Researcher: The target is the bacterial toxin RelG: MPYELLIERHAEKDLKKLSSQLFSQIMAKIRALAMNPHPRGSRKISGSARDWRLRVGNYRILYEVDNRANTVTIMRVKHRKDVYRDL

The starting nanobody, numbered sequentially like the target, is: QVQLVESGGGLVQAGGSLRLSCAASGYTGDFFEMGWFRQAPGKEREGVAAMYITIGKNLYADSVKGRFTISRDKGKNTVYLQMDSLKPEDTATYYCAAARKRGRGLGYDQWGQGTQVTVSS

Here is the predicted structure of the unmutated complex.
Amino acid sequence: MPYELLIERHAEKDLKKLSSQLFSQIMAKIRALAMNPHPRGSRKISGSARDWRLRVGNYRILYEVDNRANTVTIMRVKHRKDVYRDL
Amino acid sequence: QVQLVESGGGLVQAGGSLRLSCAASGYTGDFFEMGWFRQAPGKEREGVAAMYITIGKNLYADSVKGRFTISRDKGKNTVYLQMDSLKPEDTATYYCAAARKRGRGLGYDQWGQGTQVTVSS
Repeated sequence: MPYELLIERHAEKDLKKLSSQLFSQIMAKIRALAMNPHPRGSRKISGSARDWRLRVGNYRILYEVDNRANTVTIMRVKHRKDVYRDL
Repeated sequence: QVQLVESGGGLVQAGGSLRLSCAASGYTGDFFEMGWFRQAPGKEREGVAAMYITIGKNLYADSVKGRFTISRDKGKNTVYLQMDSLKPEDTATYYCAAARKRGRGLGYDQWGQGTQVTVSS
């Protein structure tokens, strides 16, 4: 059974700012996470039980996988240079 | 609960146009995403067009860019697919799908019955 995809309000705002080309590319990767939340290019965030990131070009999709709830929650979509500023 | 009903399919000659409609009923909230999918015999279902309502962006499959336009009647829960310059390879059953805004949900959880589009050469 595929995961339920959820999106945080901050991630919605991040997505709204993307160019149409980047939005298309990133949204395709996000939707694929429902079928496989651990695709190639994904990494578990060190020190977190449930947080992951997925590389898409110069962007990172930050997401949480909750296997009890069967959900994938998109937390942020950020340029790689900006990821360290929020950690 | 929520029902999606497609209409507007039919037989058309190559180069022609059709406008599909998808009416949603049984839901008073907003949808996060509404979209069109299609499936030709012997092929997998594929996405054609999507409207991400809260984000304010539309997406199209490469095979239909410039020919198909997704739109919505803001006062109604109705989405349209305007299909211009139709080709025989557009022949398929077209399905409407929607993702209800359940907090932050993104997955399509409502599907229509489909409407047949046949494009003759």

Modeller: Every structure and change in binding discussed here is a computational prediction, not a measurement.

Researcher: The first round is Y52R + R104F. In the nanobody's CDR2, Tyr52 rests on the target's Phe23 and Met27 and hydrogen-bonds to its Arg31. In CDR3, Arg104 pairs backbones with target Ile7 and forms a salt bridge with Glu8. Does the variant bind less well than the starting template?

Modeller: Yes, less well in the prediction, and no reliable pose emerges. An arginine at 52 may repel target Arg31, while phenylalanine at 104 cannot keep the salt bridge.

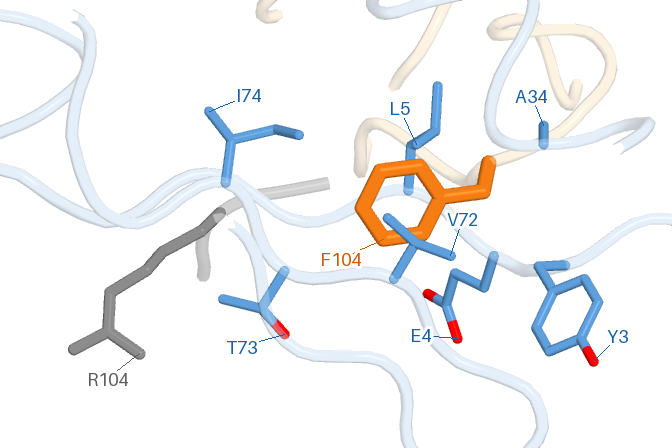
R104F laid onto the template's pose, with the old side chain gray, the new one orange and target residues, including Tyr3, Glu4 and Leu5, blue. Dashes in these pictures mark polar contacts in a single prediction; the text follows the consensus of the predictions, so the two can differ.

Researcher: Next is F32H + I55L. Phe32 in CDR1 contacts target Ile7 and Glu12, and Ile55 in CDR2 lies against target Leu15, Lys16 and Phe23. Does the pair improve binding, or is it a liability?

Modeller: It's a predicted liability, with the binder's placement uncertain. Histidine is more polar than phenylalanine and leucine branches differently from isoleucine, so either might loosen the fit.

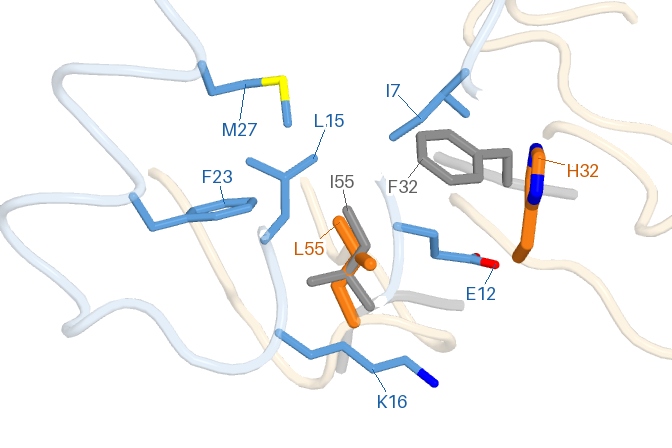
F32H + I55L with target Ile7, Glu12, Leu15, Lys16 and Phe23.

Researcher: Y52W + K57W changes two CDR2 residues that touch target Phe23. Lys57 also lies along target Lys16 and hydrogen-bonds to the Leu18 backbone. How does this fare against the template?

Modeller: It's predicted to fare worse, without a trustworthy pose. Two tryptophans may crowd that surface and disrupt the hydrogen bonds made by tyrosine and lysine.

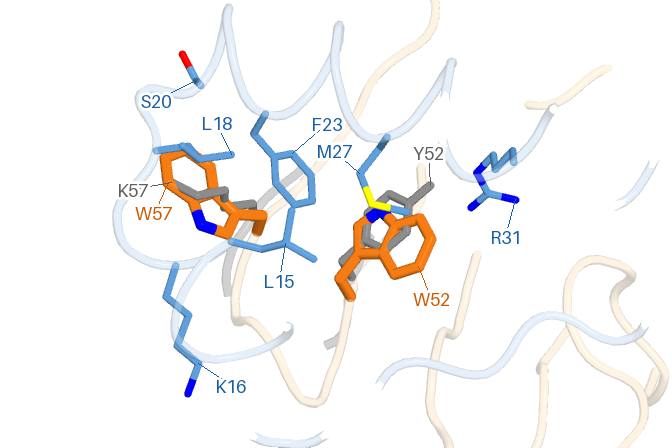
Y52W + K57W with target Lys16, Leu18, Phe23, Met27 and Arg31.

Researcher: I55E + R102Y replaces the isoleucine on target Leu15 and Phe23, and a CDR3 arginine that forms a salt bridge with target Glu4. Would this be preferred over the template?

Modeller: No, the template is expected to bind better. The new contacts are uncertain, but burying glutamate against hydrophobic side chains is usually costly, and losing the bridge might add to that.

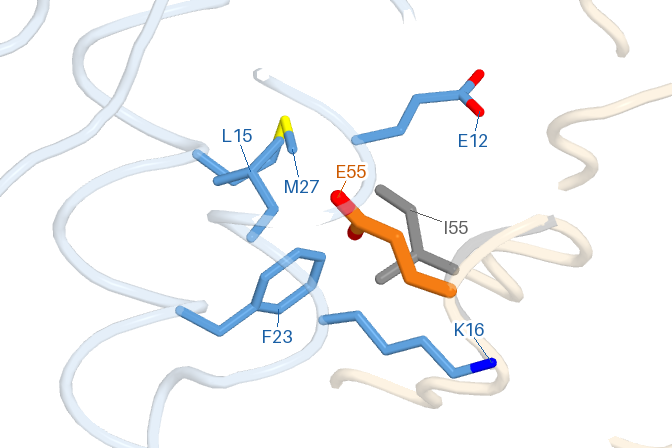
I55E overlaid on the template's pose, with target Glu12, Leu15, Lys16 and Phe23.

Researcher: K57R + L59I alters the lysine bonded to target Leu18, along with Leu59 in CDR2, which covers target Phe23, Ser24 and Met27. Which binds more tightly, variant or template?

Modeller: The template does, as modelled, and the variant has no dependable pose. These swaps preserve charge and hydrophobicity, which suggests that shape matters at one or both positions.

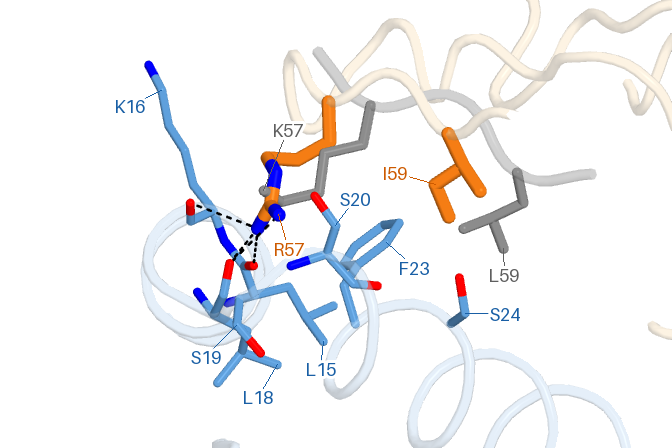
K57R + L59I with target Lys16, Leu18, Phe23 and Ser24.

Researcher: K57L + L59I changes the same two binder residues beside target Phe23. Does this version bind less well than the template?

Modeller: Yes, predicted binding is weaker and the pose unresolved. Leucine cannot supply lysine's hydrogen bond, though L59I is present in both rounds and could explain both results.

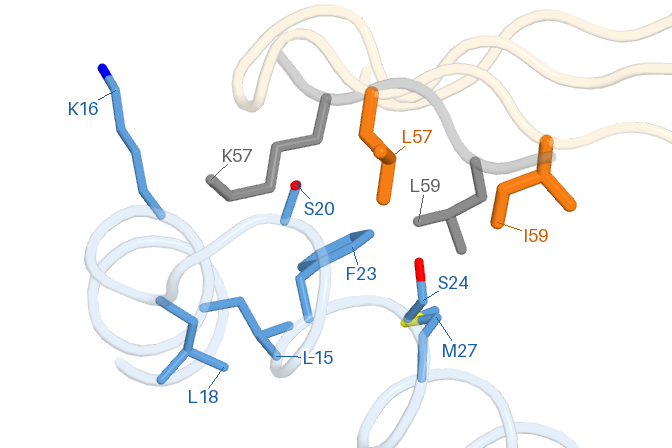
K57L + L59I with target Lys16, Leu18, Phe23, Ser24 and Met27.

Researcher: In T54Y + K57I, Thr54 of CDR2 only grazes target Glu12, whereas Lys57 holds the target's Leu18 backbone. Is this an improvement or a liability?

Modeller: A liability, by the prediction, with no clear binding position. Isoleucine also lacks the amino group for that bond, and the tyrosine's effect can't be separated out.

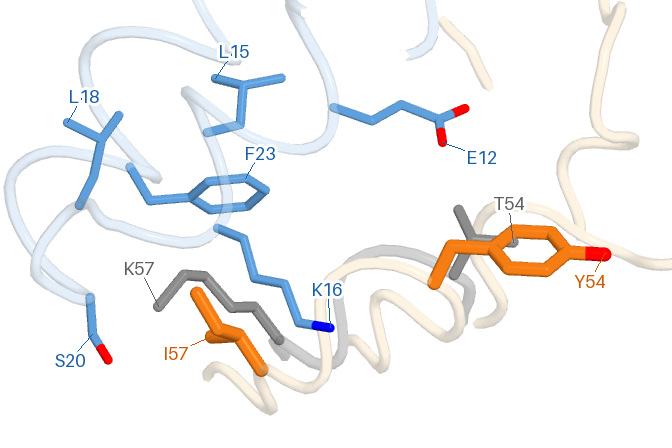
T54Y + K57I with target Glu12, Lys16, Leu18 and Phe23.

Researcher: E33S + Y52R changes two partners of target Arg31: Glu33 in CDR1, through a salt bridge, and Tyr52, through a hydrogen bond. Briefly, how does it fare?

Modeller: Its computed binding is worse than the template's, and its pose is doubtful. Removing a negative charge and adding a positive one probably makes the surroundings less hospitable to Arg31.

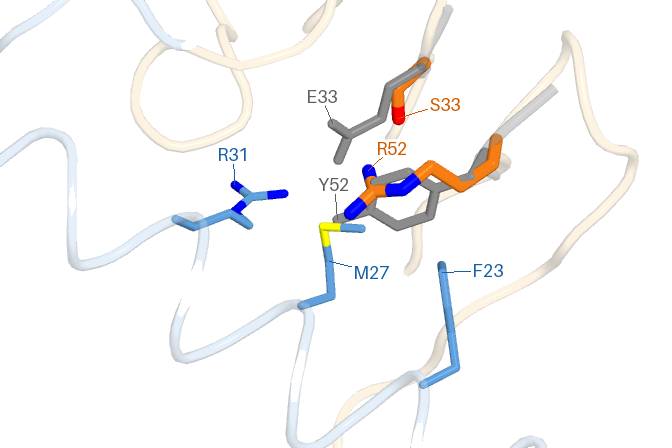
E33S + Y52R laid onto the template's pose, with target Phe23, Met27 and Arg31.

Researcher: L59Q + R104K replaces the leucine on target Phe23, Ser24 and Met27, and the arginine paired with target Glu8. Would you prefer it to the template?

Modeller: No, the predictions favor the template and leave the variant's contacts unsettled. Glutamine may be too polar for that patch, and lysine keeps the charge but may meet Glu8 less well.

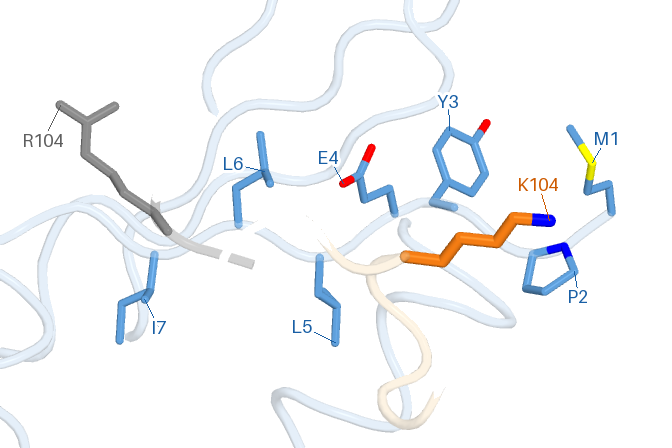
R104K overlaid on the template's pose, with target Glu4, Leu5, Leu6 and Ile7.

Researcher: L59F + Y108F changes that same leucine and Tyr108 in CDR3, which leans on target Arg31 and hydrogen-bonds to it. Which binds more tightly, variant or template?

Modeller: The variant is predicted to, and it becomes the template. Phe59 sits on target Ser24 and Ala28, while Phe108 stays against Arg31 without the hydrogen bond. The backbones of binder Tyr60 and Leu106 gain hydrogen bonds to target Ser24 and Arg31, respectively. Binder Phe32 loses its contacts, and Arg102 its salt bridge. The nanobody may be settling more favorably against the helix, though neither swap can take sole credit.

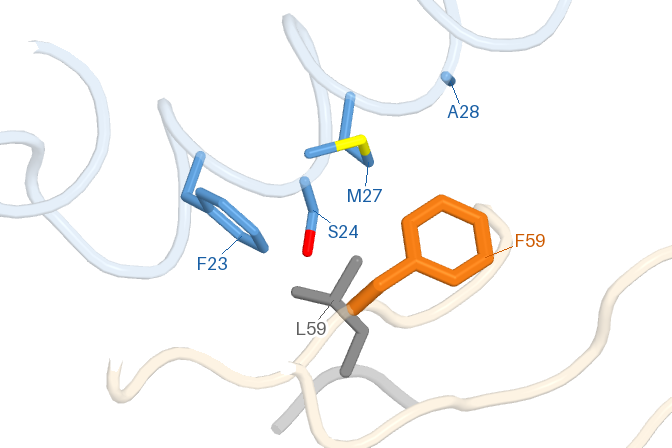
L59F with target Phe23, Ser24, Met27 and Ala28.

Researcher: Next is I55D + F59E. Binder Ile55 now touches target Glu12, Leu15, Lys16 and Phe23, and Phe59 touches target Ser24 and Ala28. Does the variant bind less well than the new template?

Modeller: Yes, far less well as computed, with no credible pose. Two packing side chains become carboxylates, which probably resist burial, and Asp55 may also repel target Glu12.

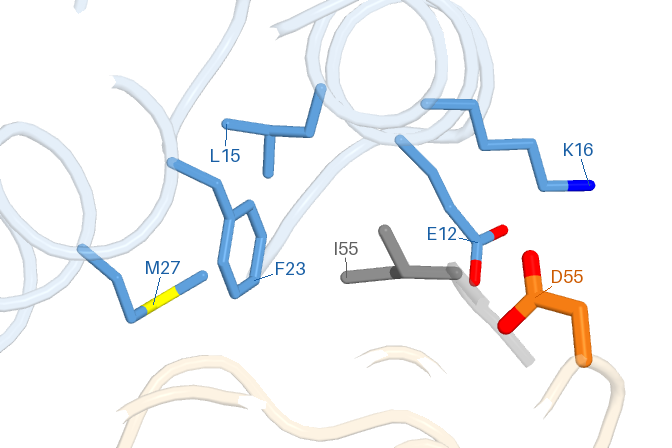
I55D laid onto the template's pose, with target Glu12, Leu15, Lys16 and Phe23.

Researcher: F32S + G107E changes positions in CDR1 and CDR3 that have no consistent target contact in the template. Does it help binding or hurt it?

Modeller: It greatly improves predicted binding, and both swaps are carried forward. Ser32 still has no steady contact, while Glu107 lies against target Glu4 despite their like charges. These contacts don't explain the gain. Shedding an unused hydrophobic ring or restraining a flexible glycine position might contribute.

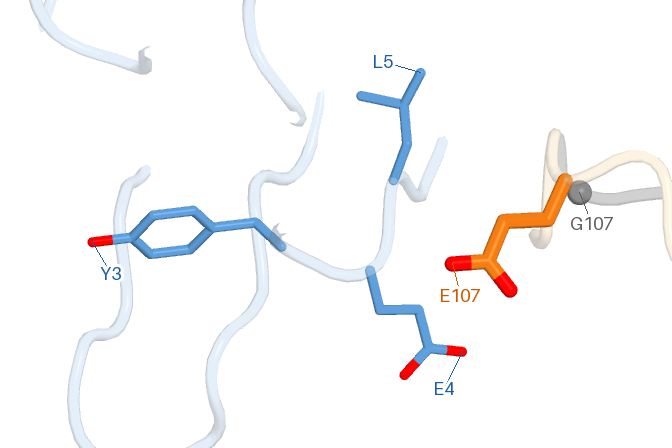
G107E with target Tyr3, Glu4 and Leu5.

Researcher: G105S + E107Q is all in CDR3. Gly105 brushes target Leu5 and Leu6, and Glu107 sits beside target Glu4. How does it fare against the template?

Modeller: It fares better in the prediction and becomes the template. Ser105 makes only light contact with that strand, but Gln107 hydrogen-bonds to the target's Leu5 backbone. The amide plausibly helps by removing repulsion and supplying a donor, although the serine may contribute too.

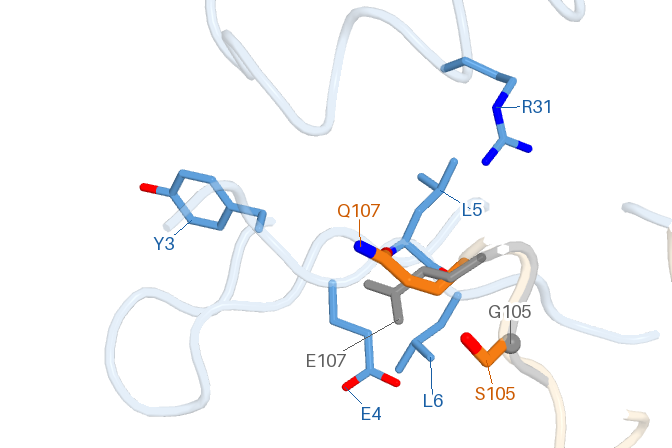
G105S + E107Q with target Glu4, Leu5, Leu6 and Arg31.

Researcher: F59I + Q107N replaces the ring on target Ser24 and Ala28, and the glutamine bonded to target Leu5. Would this variant be preferred?

Modeller: No, the template is expected to bind far better. Asn107 keeps the Leu5 bond and touches target Glu4. Ile59 contacts target Phe23, Ser24 and Met27, as the original leucine does, and binder Tyr52 gains packing against target Arg31. However, the hydrogen bonds from binder Tyr60 to target Ser24 and from binder Lys57 to the target's Lys16 backbone disappear. Phe59 may support the arrangement that allows them, but the shorter amide could share the blame.

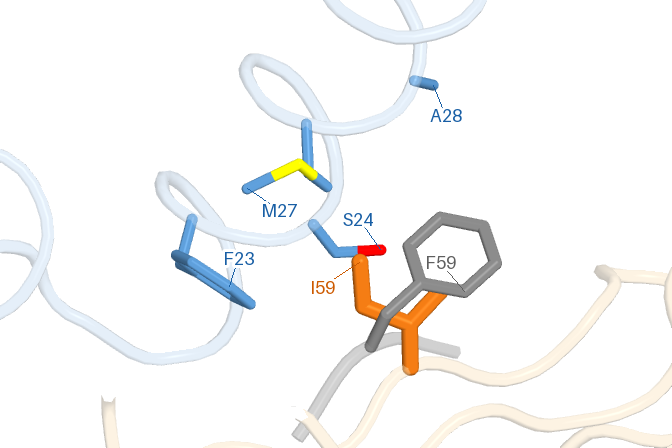
F59I with target Phe23, Ser24, Met27 and Ala28.

Researcher: In T54N + S105V, binder Thr54 skims target Glu12 and Lys16, and Ser105 skims target Glu4, Leu5 and Leu6. Which binds more tightly, variant or template?

Modeller: Neither; they look equivalent in the prediction, so the template stays. Asn54 remains peripheral, and Val105 packs against target Leu6. That gain may be offset by losses, as binder Lys57 gives up its bond to target Lys16, and binder Leu106 and Phe108 lose their contacts with target Arg31.

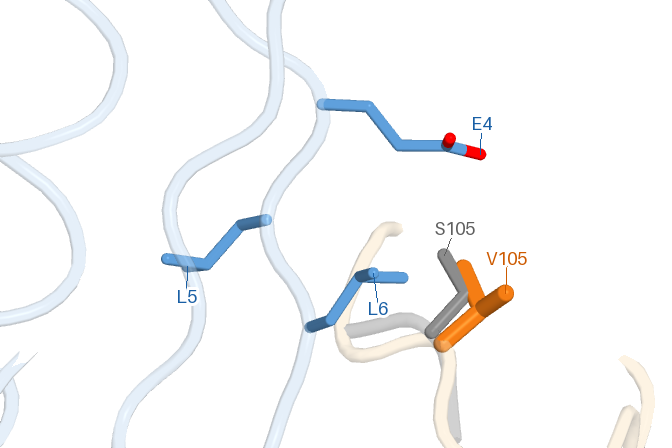
S105V with target Glu4, Leu5 and Leu6.

Researcher: K57L + N58L is in CDR2. Lys57 hydrogen-bonds to the backbones of target Lys16 and Leu18, while Asn58 scarcely reaches target Phe23 and Ser24. Is it an improvement or a liability?

Modeller: It's a large predicted liability, and the binder can't be placed reliably. Losing the lysine's hydrogen bonds is a likely cause, consistent with the other swaps at 57, though none of them occurs alone.

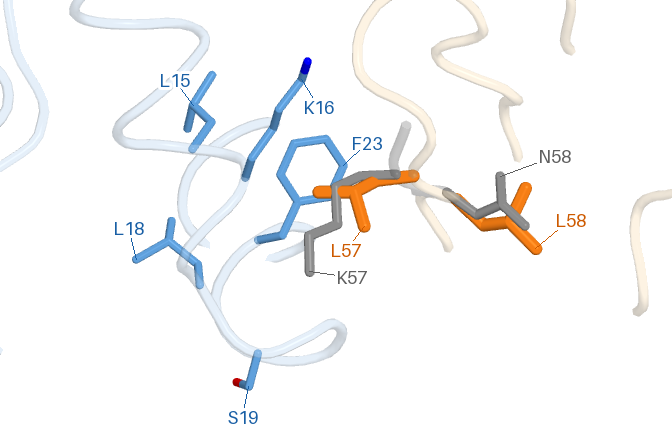
K57L + N58L with target Lys16, Leu18 and Phe23.

Researcher: R100D + S105A changes Arg100 in CDR3, which has no lasting target contact, and Ser105, lightly touching target Glu4 through Leu6. How does it compare with the template?

Modeller: It's computed to fare worse. Asp100 makes no steady contact, Ala105 grazes target Leu5 and Leu6, and binder Lys57 loses its bond to target Lys16. The local contacts offer little explanation, so the effect may be indirect, through charge or loop shape.

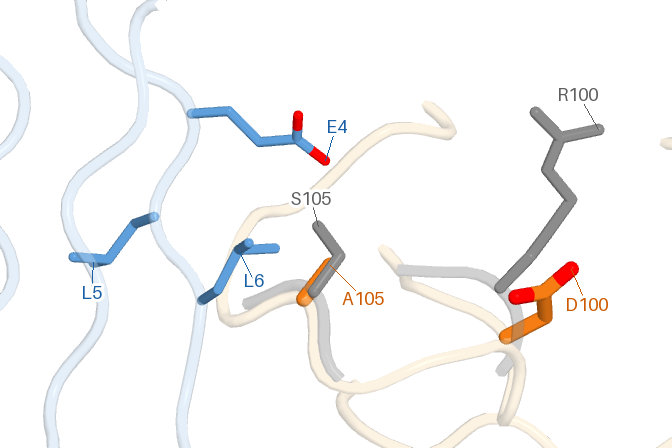
R100D + S105A with target Glu4, Leu5 and Leu6.

Researcher: Consider I55D + L106E. Binder Ile55 rests on target Leu15 and Lys16. Leu106 in CDR3 nestles against target Leu5 and Ile7, with its backbone bonded to Leu5 and Arg31. Does the variant bind less well than the template?

Modeller: Yes, predicted binding is far weaker, with no convincing pose. Both swaps put a charge where a hydrophobic side chain packs, probably at a high cost in lost hydration, and Glu106 might also disturb the backbone pairing.

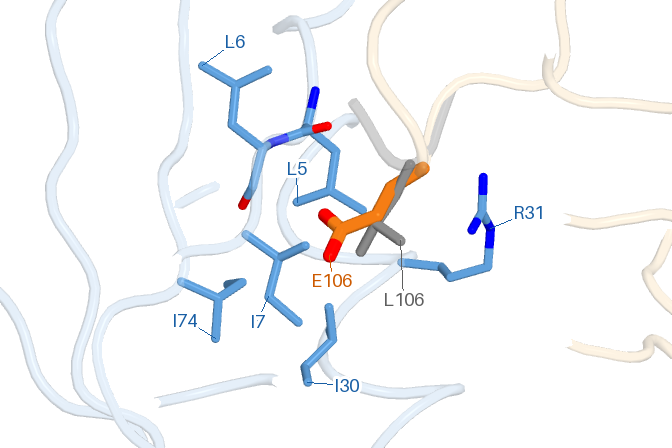
L106E overlaid on the template's pose, with target Leu5, Ile7, Ile30 and Arg31.

Researcher: Which design comes out best overall?

Modeller: The one carrying F32S + L59F + G105S + G107Q + Y108F. It has a confidently modelled interface and is predicted to bind far better than the start. Its sequence is: QVQLVESGGGLVQAGGSLRLSCAASGYTGDFSEMGWFRQAPGKEREGVAAMYITIGKNFYADSVKGRFTISRDKGKNTVYLQMDSLKPEDTATYYCAAARKRGRSLQFDQWGQGTQVTVSS

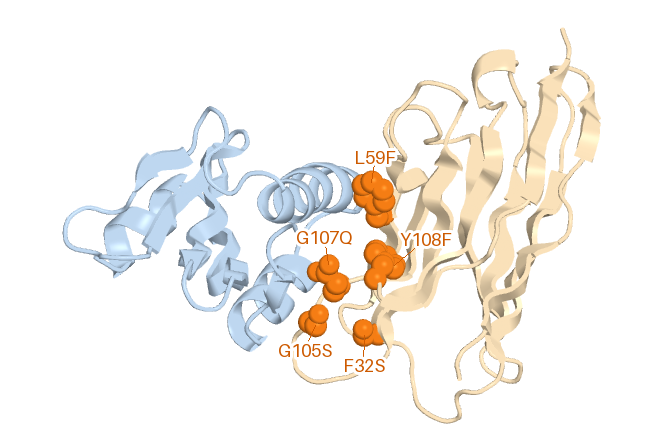
The whole final complex, with the target pale blue, the binder pale orange and side chains that differ from the start as orange spheres.

Researcher: What does this target want from a binder?

Modeller: The predictions favor a grip on two surfaces. Against the target's helices, CDR2 uses Tyr52 to cover Phe23 and Met27 and bond to Arg31, a hydrophobic Ile55 on target Leu15 and Lys16, and Lys57 to reach the target backbone at Lys16 and Leu18. An aromatic Phe59 on target Ser24 and Ala28 goes with an extra backbone bond from framework Tyr60.

Along the target's strand, they favor CDR3 backbone pairing with Leu5 and Ile7. Binder Arg104 supplies a positive charge for target Glu8, Leu106 provides hydrophobic packing, and Gln107 offers a neutral donor to the strand's backbone. Nearby, Phe108 rests on target Arg31.

Because the swaps come in pairs, individual preferences remain inferences. Still, the predictions argue against acidic side chains at binder positions 55, 59 and 106, arginine or tryptophan at 52, and replacing Lys57 or Arg104, even with a residue of the same charge.